# Mutating a minibinder against a Caulobacter segnis thioesterase

Target thioesterase: MTRNRMTSNAAQAVSSIRGQDAPSEEFKAATDSEWLGWYRFLPIAFEDYAGPFYVFFEEGRVVCGFRPRPDHANLYGNVHGGALMAFADYALSMIGRGLEREFRSLTVTFSSEFLSPARIDGLLTARGEITGGGRSLRFVRGTIYCDDQPVMAFSSTIKQLKTIG

Starting binder: MTLAEVAESELEPDEMGEAVLQALVEMDDAGELDRLSDEQTIRIVRMADRVLQSGTPAQAREAIRALRRYAERVLQ

In silico complex, binder last:
């Protein structure tokens, strides 16, 4: 989405490259033209409120996306740290899941370092990797970028939940 | 390193925390945590994280001892 909606009729998609299909039906293709090729995960009221947040699958990798609204601003007009943490929690879940068809997890630990302000009119993306783990534990780390500038580093241990019974 | 070996080591607190997490990964991978509930496993991970959050070796060793006591109780 261009920042100048009042004077331009051009809306540019966040990604110009078509990604892979999502790993399961729990992901719904985004309907907004800006997010063409991206997905939303199952409807979750908090994520609808705090976001919306998006996910993109590319060559076996996961990228998450977030376009802040003015009401995500902090006192200084940048993206609120709490909004960044909500986005990071979404991102670590998607990165930790990867391409698993069925996956449920809980965030057990979360650590972050705020690196620089995130502009409210910027595009936020999150990238990361699984750095270790076992059968049910995964260590995840990643970075949120505002456009191309790193704004927050995060790390987490997540626990893959057993079948809900 | 096992949890016992980490507890007896001369590692700095942050190194102890990483060693504890690695020990848990090895236990998890070996299936030793499979019979635990999600809640018990999550508690073990949180106790391991307290080792990472410890500011002194004494605090770290106390945190490891608490972790070992709990793990012993719930695993056997």
């Amino acid at each position: 989405m261009t920042r100048n909606r009042m004077t331009s009729n051009a809306a540019q998609a966040v990604s110009s490259i078509r990604g892979q299909d999502a790993p399961s039906e729990e992901f719904k293709a985004a309907t907004d033209s800006e997010w063409l090729g991206w997905y939303r995960f199952l409807p979750i009221a908090f994520e609808d409120y705090a976001g919306p947040f998006y996910v993109f699958f590319e060559e076996g990798r996961v990228v998450c996306g977030f376009r802040p609204r003015p009401d995500h601003a902090n006192l200084y007009g940048n993206v609120h740290g709490g909004a960044l943490m909500a986005f990071a929690d979404y991102a670590l879940s998607m990165i930790g899941r990867g391409l698993e068809r069925e996956f449920r997890s809980l965030t057990v630990t979360f650590s972050s370092e705020f690196l620089s302000p995130a502009r409210i009119d910027g595009l936020l993306t999150a990238r990361g990797e699984i750095t270790g783990g076992g059968r049910s534990l995964r260590f995840v780390r990643g970075t949120i970028y505002c456009d191309d500038q790193p704004v927050m580093a995060f790390s987490s241990t997540i626990k893959q939940l057993k079948t809900i019974g | 390193m096992t949890l016992a070996e980490v507890a007896e080591s001369e590692l700095e607190p942050d190194e102890m925390g990483e060693a504890v997490l690695q020990a848990l990964v090895e236990m998890d991978d070996a299936g030793e945590l499979d019979r635990l509930s999600d809640e018990q496993t999550i508690r073990i991970v949180r106790m391991a994280d307290r080792v990472l959050q410890s500011g002194t070796p004494a605090q770290a060793r106390e945190a490891i001892r608490a972790l070992r006591r709990y793990a012993e109780r719930v695993l056997q």

All structures here are computed, and every binding outcome is a prediction drawn from them, not a measurement.

## D28R/D49E

Problem: Up, down, or flat: how does D28R/D49E affect predicted binding?

Solution: Down. In the starting binder, D28 on helix 2 hydrogen-bonds to the backbone of target loop residues R135, S136 and L137, while D49 on helix 3 rests against target T109. The candidate has no reliable pose. Arginine probably cannot replace a carboxylate accepting backbone hydrogen bonds, though D49E may contribute.

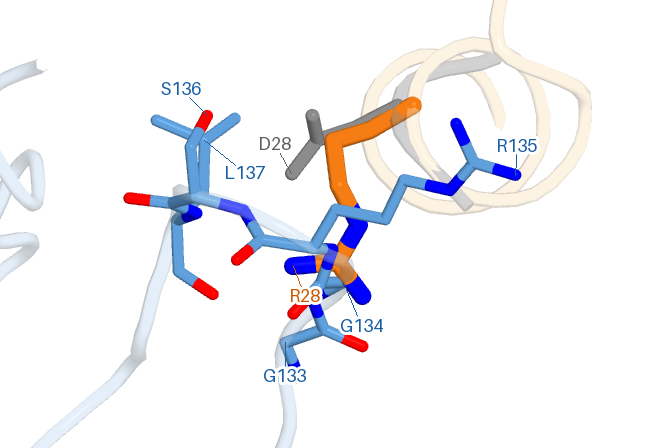
D28R overlaid on the earlier pose beside target G133–L137, with the old side chain gray, the new orange and the target blue. Each close-up shows one of several predicted models, with close polar atoms joined by dashes; the text follows the consensus of the predictions, so the two can differ.

## D29L/L36M/D38N/R46D

Problem: Is D29L/L36M/D38N/R46D predicted to be a poorer binder than the current lead, still the starting design?

Solution: Yes, poorer. In the lead, D38 on helix 3 forms a salt bridge with target K159, the backbones of D29 and L36 bond to target R135 and K162 respectively, and R46 grazes target V108. No dependable pose emerges, and the four mutations share the blame.

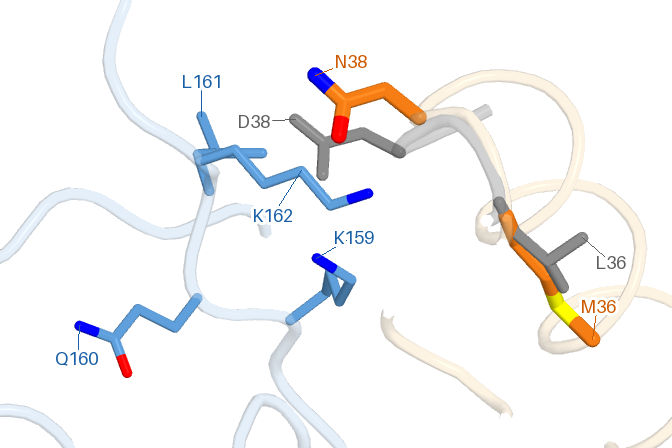
D38N and L36M overlaid on the earlier pose near target K159–K162.

## D38I/I42N

Problem: Does D38I/I42N sacrifice predicted binding strength?

Solution: No, strength is about preserved, and the lead stands. The pose shifts: I38 trades the salt bridge for packing against target L106 and K159, while N42 hydrogen-bonds to the backbone of target V108, a residue I42 only packed against. These contacts may offset the loss.

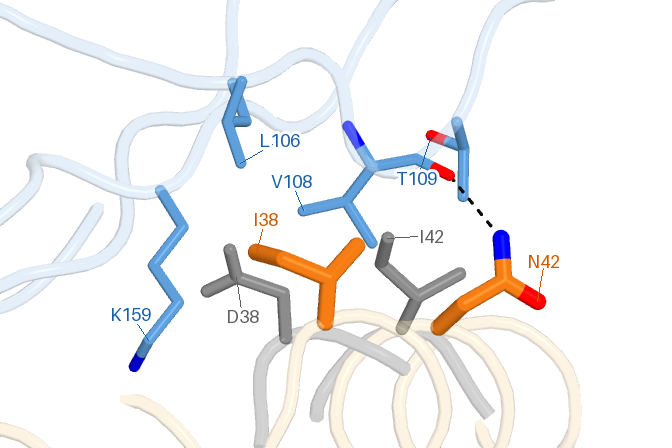
D38I and I42N near target L106, V108 and K159, with the old binder overlaid on the new pose.

## V25E/D34G

Problem: True or false: with V25E/D34G, the binder is expected to bind less well than the current lead.

Solution: False; about as well, so the lead stays. On helix 2, E25 gives up valine's contact with target F139 but hydrogen-bonds to the backbone of target G133. In the binder's loop, G34 loses the salt bridge to target R135, which appears dispensable.

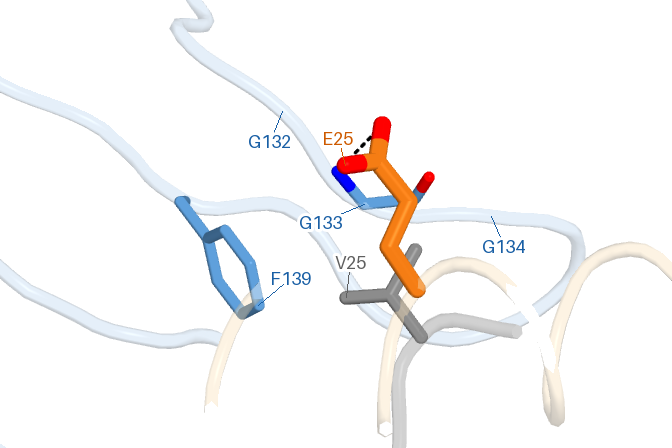
V25E beside target G132–G134 and F139.

## L21F/D29Q

Problem: Is L21F/D29Q worth making?

Solution: Probably, yes. A gain in binding is predicted, and this becomes the current lead. On helix 2, F21 packs against target F139, which leucine only brushed. Q29 loses the backbone bond to target R135 and skims target G133, while binder D28 gains a bond to target G134. Either mutation could be responsible.

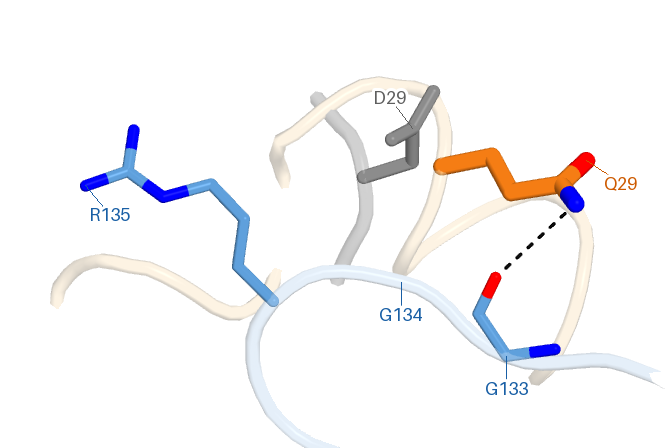
D29Q beside target G133–R135.

## L36Q/D38S

Problem: Up, down, or flat: where does L36Q/D38S send predicted binding?

Solution: Sharply down. Binder L36 and D38 both hold target K162, and D38 pairs with target K159. The candidate finds no convincing pose. Serine plausibly supplies neither aspartate's charge nor isoleucine's compensating packing, but L36Q could also matter.

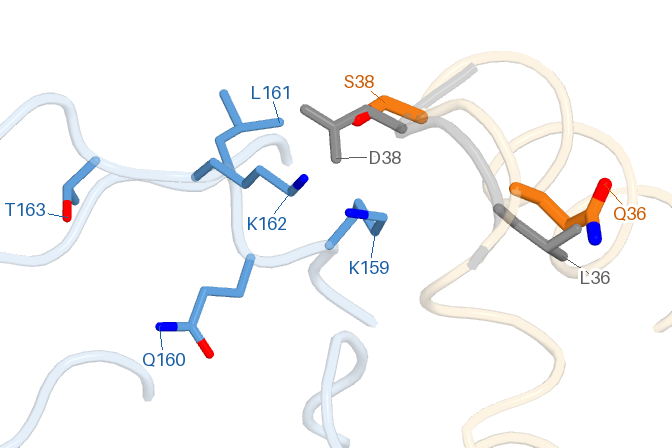
D38S and L36Q near target K159–T163.

## D28Q/L33Y

Problem: Is D28Q/L33Y a poorer predicted binder than the current lead?

Solution: Yes, far poorer. In the lead, D28 bonds to the target backbone from G134 to L137, and loop residue L33 leans on target L137. The candidate's placement is uncertain. Longer, neutral glutamine may fit that backbone badly, or tyrosine may crowd its neighbors.

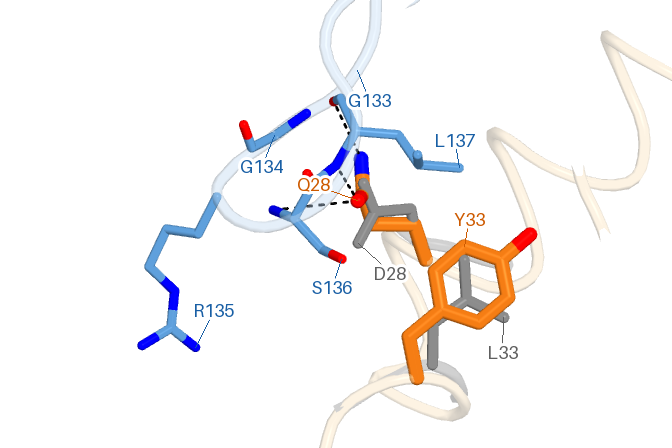
D28Q and L33Y beside target G133–L137.

## L33M/D38Q/R46W/D49E

Problem: Does L33M/D38Q/R46W/D49E sacrifice predicted strength?

Solution: Yes, heavily. The mutated positions face target L137, K159, V108 and T109, respectively, and no trustworthy pose remains. Losing the charge at binder position 38 is one suspect among several.

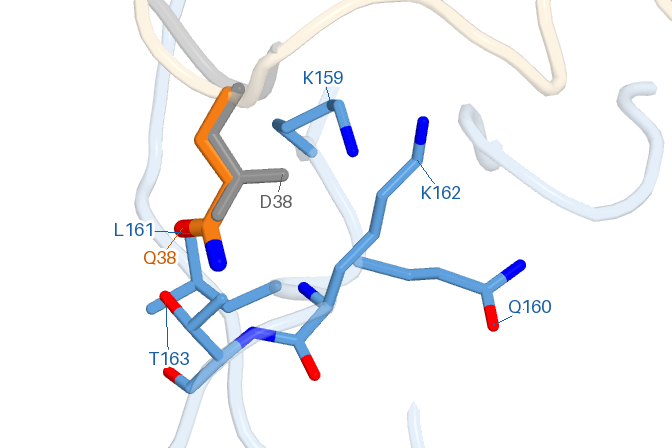
D38Q overlaid on the earlier pose near target K159–T163.

## V25S/D34I

Problem: True or false: V25S/D34I is expected to bind less well than the current lead.

Solution: False; far better, and it takes the lead. S25 keeps valine's contact with target F139 and adds a hydrogen bond to the G133 backbone. I34 replaces the salt bridge to target R135 with packing, which arginine's long carbon stem allows. Binder D28 also regains a bond to target S136. Neither mutation earns sole credit.

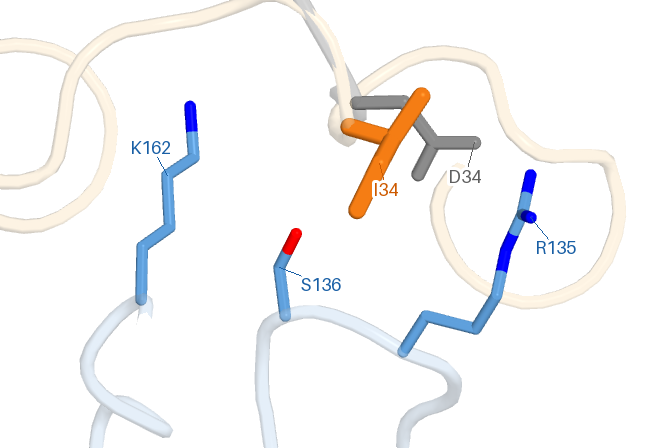
D34I near target R135, S136 and K162.

## Q29Y/I34V/L36I/D38K

Problem: Would Q29Y/I34V/L36I/D38K be worthwhile?

Solution: Probably not; binding is predicted to fall steeply. The pose moves, Y29 drops glutamine's bond to target G133, and V34 and I36 lose their backbone bonds to target K162. K38 leaves target K159 and only grazes T107 and V108, perhaps because like charges repel.

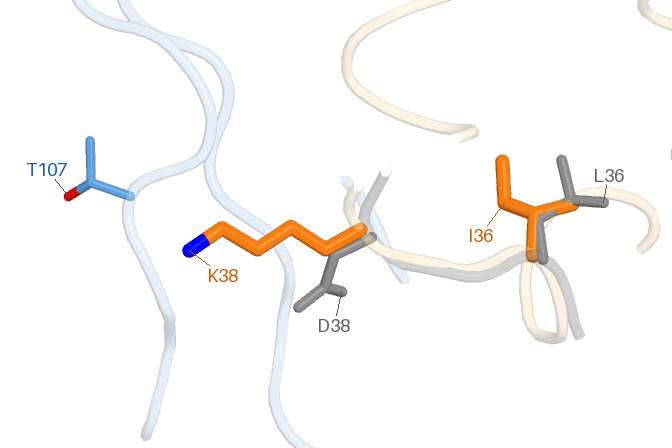
D38K and L36I near target T107, with the old binder overlaid on the new pose.

## Q29F/L33R

Problem: Up, down, or flat: what does Q29F/L33R do to predicted binding?

Solution: Far down, with no credible pose. Phenylalanine's side chain cannot make Q29's hydrogen bond to target G133, and arginine puts charge where L33 meets nonpolar target L137. Either could explain the drop.

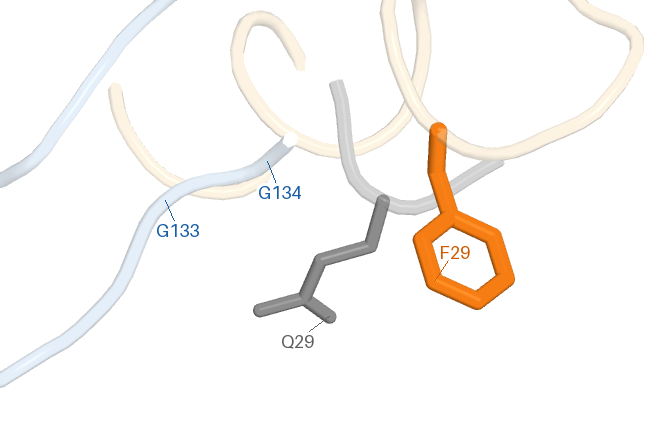
Q29F beside target G133 and G134.

## D28K/I42Y

Problem: Is D28K/I42Y predicted to be a poorer binder than the current lead?

Solution: Yes, much poorer, and its pose is unresolved. Lysine's amine cannot accept the bonds D28 takes from the target loop. Tyrosine may also be too bulky where I42 meets target V108 and K159.

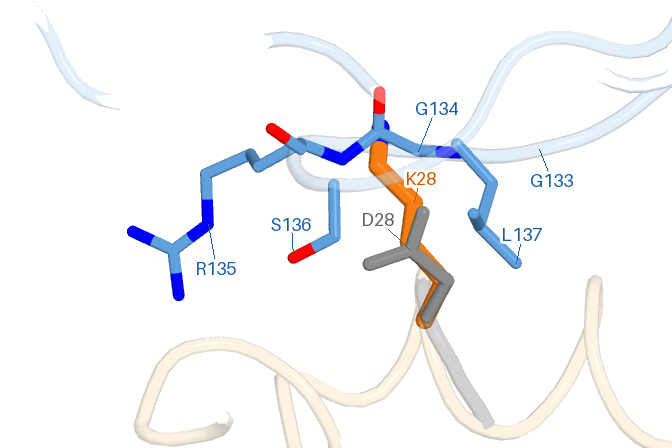
D28K overlaid on the earlier pose beside target G133–L137.

## F21L/Q53K

Problem: Does F21L/Q53K cost predicted strength?

Solution: No, strength roughly holds, and the lead is unchanged. L21 now packs on target F139 as phenylalanine does, so a ring seems unnecessary. On helix 3, K53 brushes target F110 and S111, where glutamine makes no lasting contact.

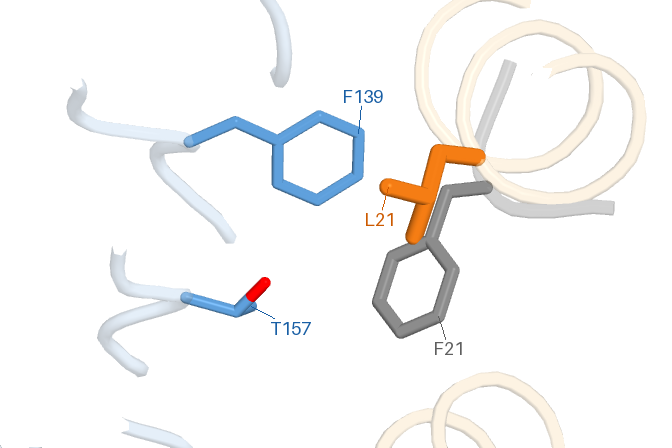
F21L near target F139 and T157.

## S25A/L33K/D38S/I42F

Problem: True or false: S25A/L33K/D38S/I42F is expected to bind less well than the current lead.

Solution: True, far less well, with no settled pose. The candidate removes the hydroxyl facing target G133 and the charge facing K159, sets lysine by target L137, and adds bulk by V108. Their separate effects are unknown.

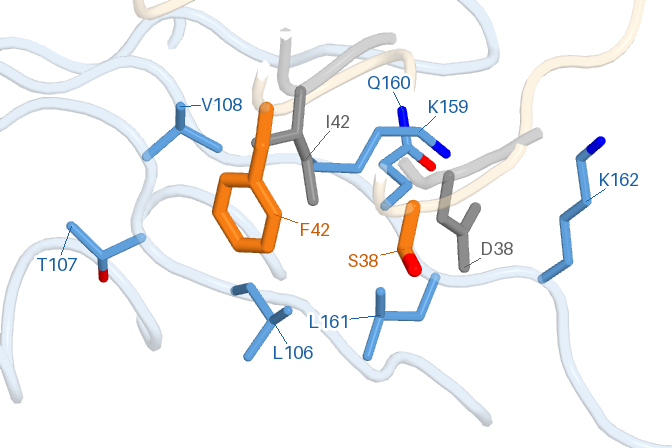
D38S and I42F overlaid on the earlier pose near target L106–V108 and K159–K162.

## F21K/D38E

Problem: Is F21K/D38E worth trying?

Solution: Probably not; weaker binding is predicted. K21 still packs on target F139, but E38 loses the salt bridge, only skimming target L106, K159 and L161. Binder L36 also releases target K162. Charge alone seems insufficient at position 38; length may matter too.

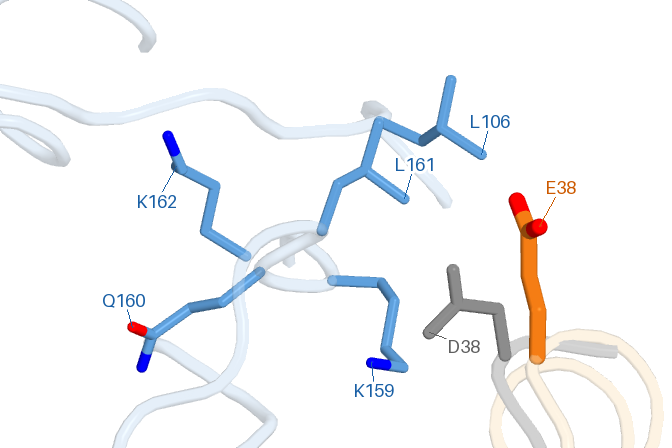
D38E near target L106 and K159–K162.

## F21L/Q40T/L52V/Q53K

Problem: Up, down, or flat: how does F21L/Q40T/L52V/Q53K move predicted binding?

Solution: Up, giving a new lead. L21 and K53 touch the target as in the F21L/Q53K candidate, which points to Q40T, L52V or both, at least in this combination. Neither helix 3 position steadily touches the target before or after, so contacts do not explain the gain.

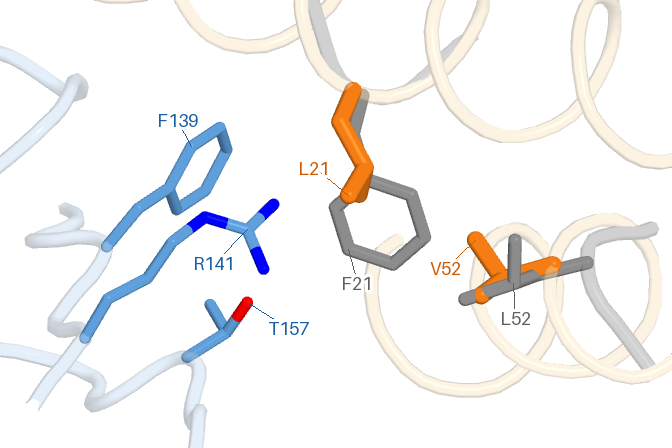
F21L and L52V with target F139, R141 and T157.

## E18D/I34T

Problem: Is E18D/I34T a poorer predicted binder than the current lead?

Solution: No, roughly equivalent, so the lead remains. Position 18 on helix 2 makes no steady target contact either way. T34, branched like isoleucine, keeps the packing on target R135 and the backbone bond to K162.

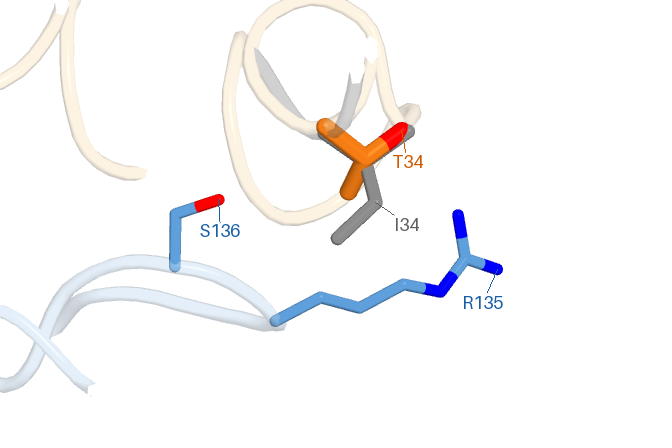
I34T beside target R135 and S136.

## S25V/I34D

Problem: Does S25V/I34D sacrifice predicted binding strength?

Solution: Yes, a great deal, and the lead is kept. D34 restores the salt bridge to target R135, but V25 loses the bond to target G133, and binder D28 loses a bond to target S136. This reversal supports the value of S25 and I34 as a pair.

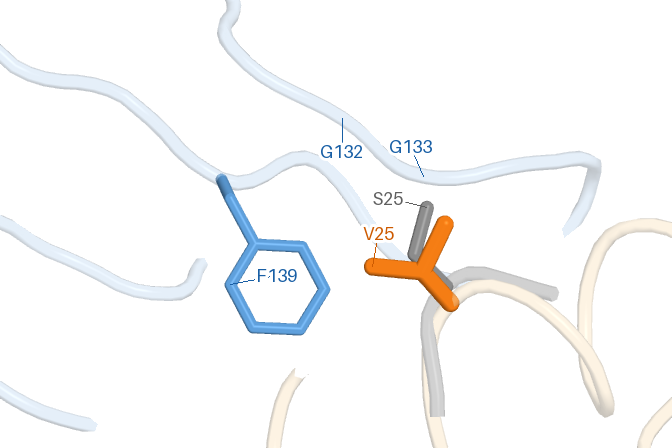
S25V beside target G132, G133 and F139.

## The final design

The best design carries V25S/D29Q/D34I/Q40T/L52V/Q53K, with position 21 back at leucine. It has a confidently modelled interface and is predicted to bind far better than the start.

Final binder: MTLAEVAESELEPDEMGEAVLQALSEMDQAGELIRLSDETTIRIVRMADRVVKSGTPAQAREAIRALRRYAERVLQ

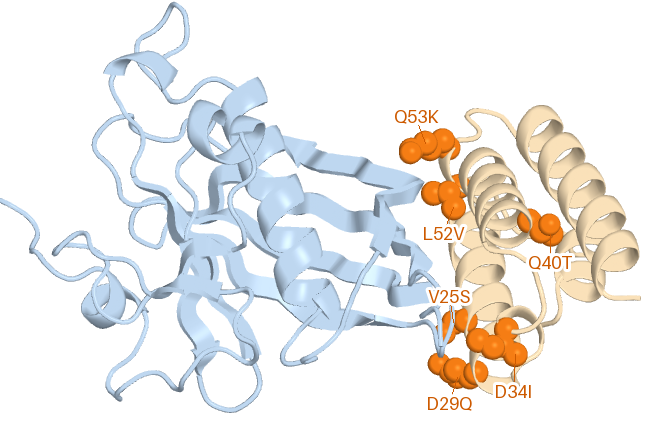
The final complex, with the target pale blue, the binder pale orange and side chains that differ from the start as orange spheres.

## What this target wants

At the target's G133–S136 loop, the predictions favor binder D28 as a short hydrogen-bond acceptor, flanked by polar S25 and Q29. With S25, they prefer isoleucine or threonine at 34, packing on target R135, to the original valine and aspartate pairing.

Along the target's strands, they favor leucine or phenylalanine at binder position 21 against F139, and binder L33, T41, I42 and V45 covering target L137, V108 and K159. Binder D49 meets target T109, and the backbones of 34 and 36 hold target K162. Aspartate suits position 38 opposite target K159; isoleucine holds level only in a shifted pose alongside N42.

The predictions discourage replacing binder D28, L33 or L36, placing aromatics at 29 or 42, and putting lysine, glutamate or neutral polar residues at 38. Every candidate combines mutations, so these single-position preferences remain inferences.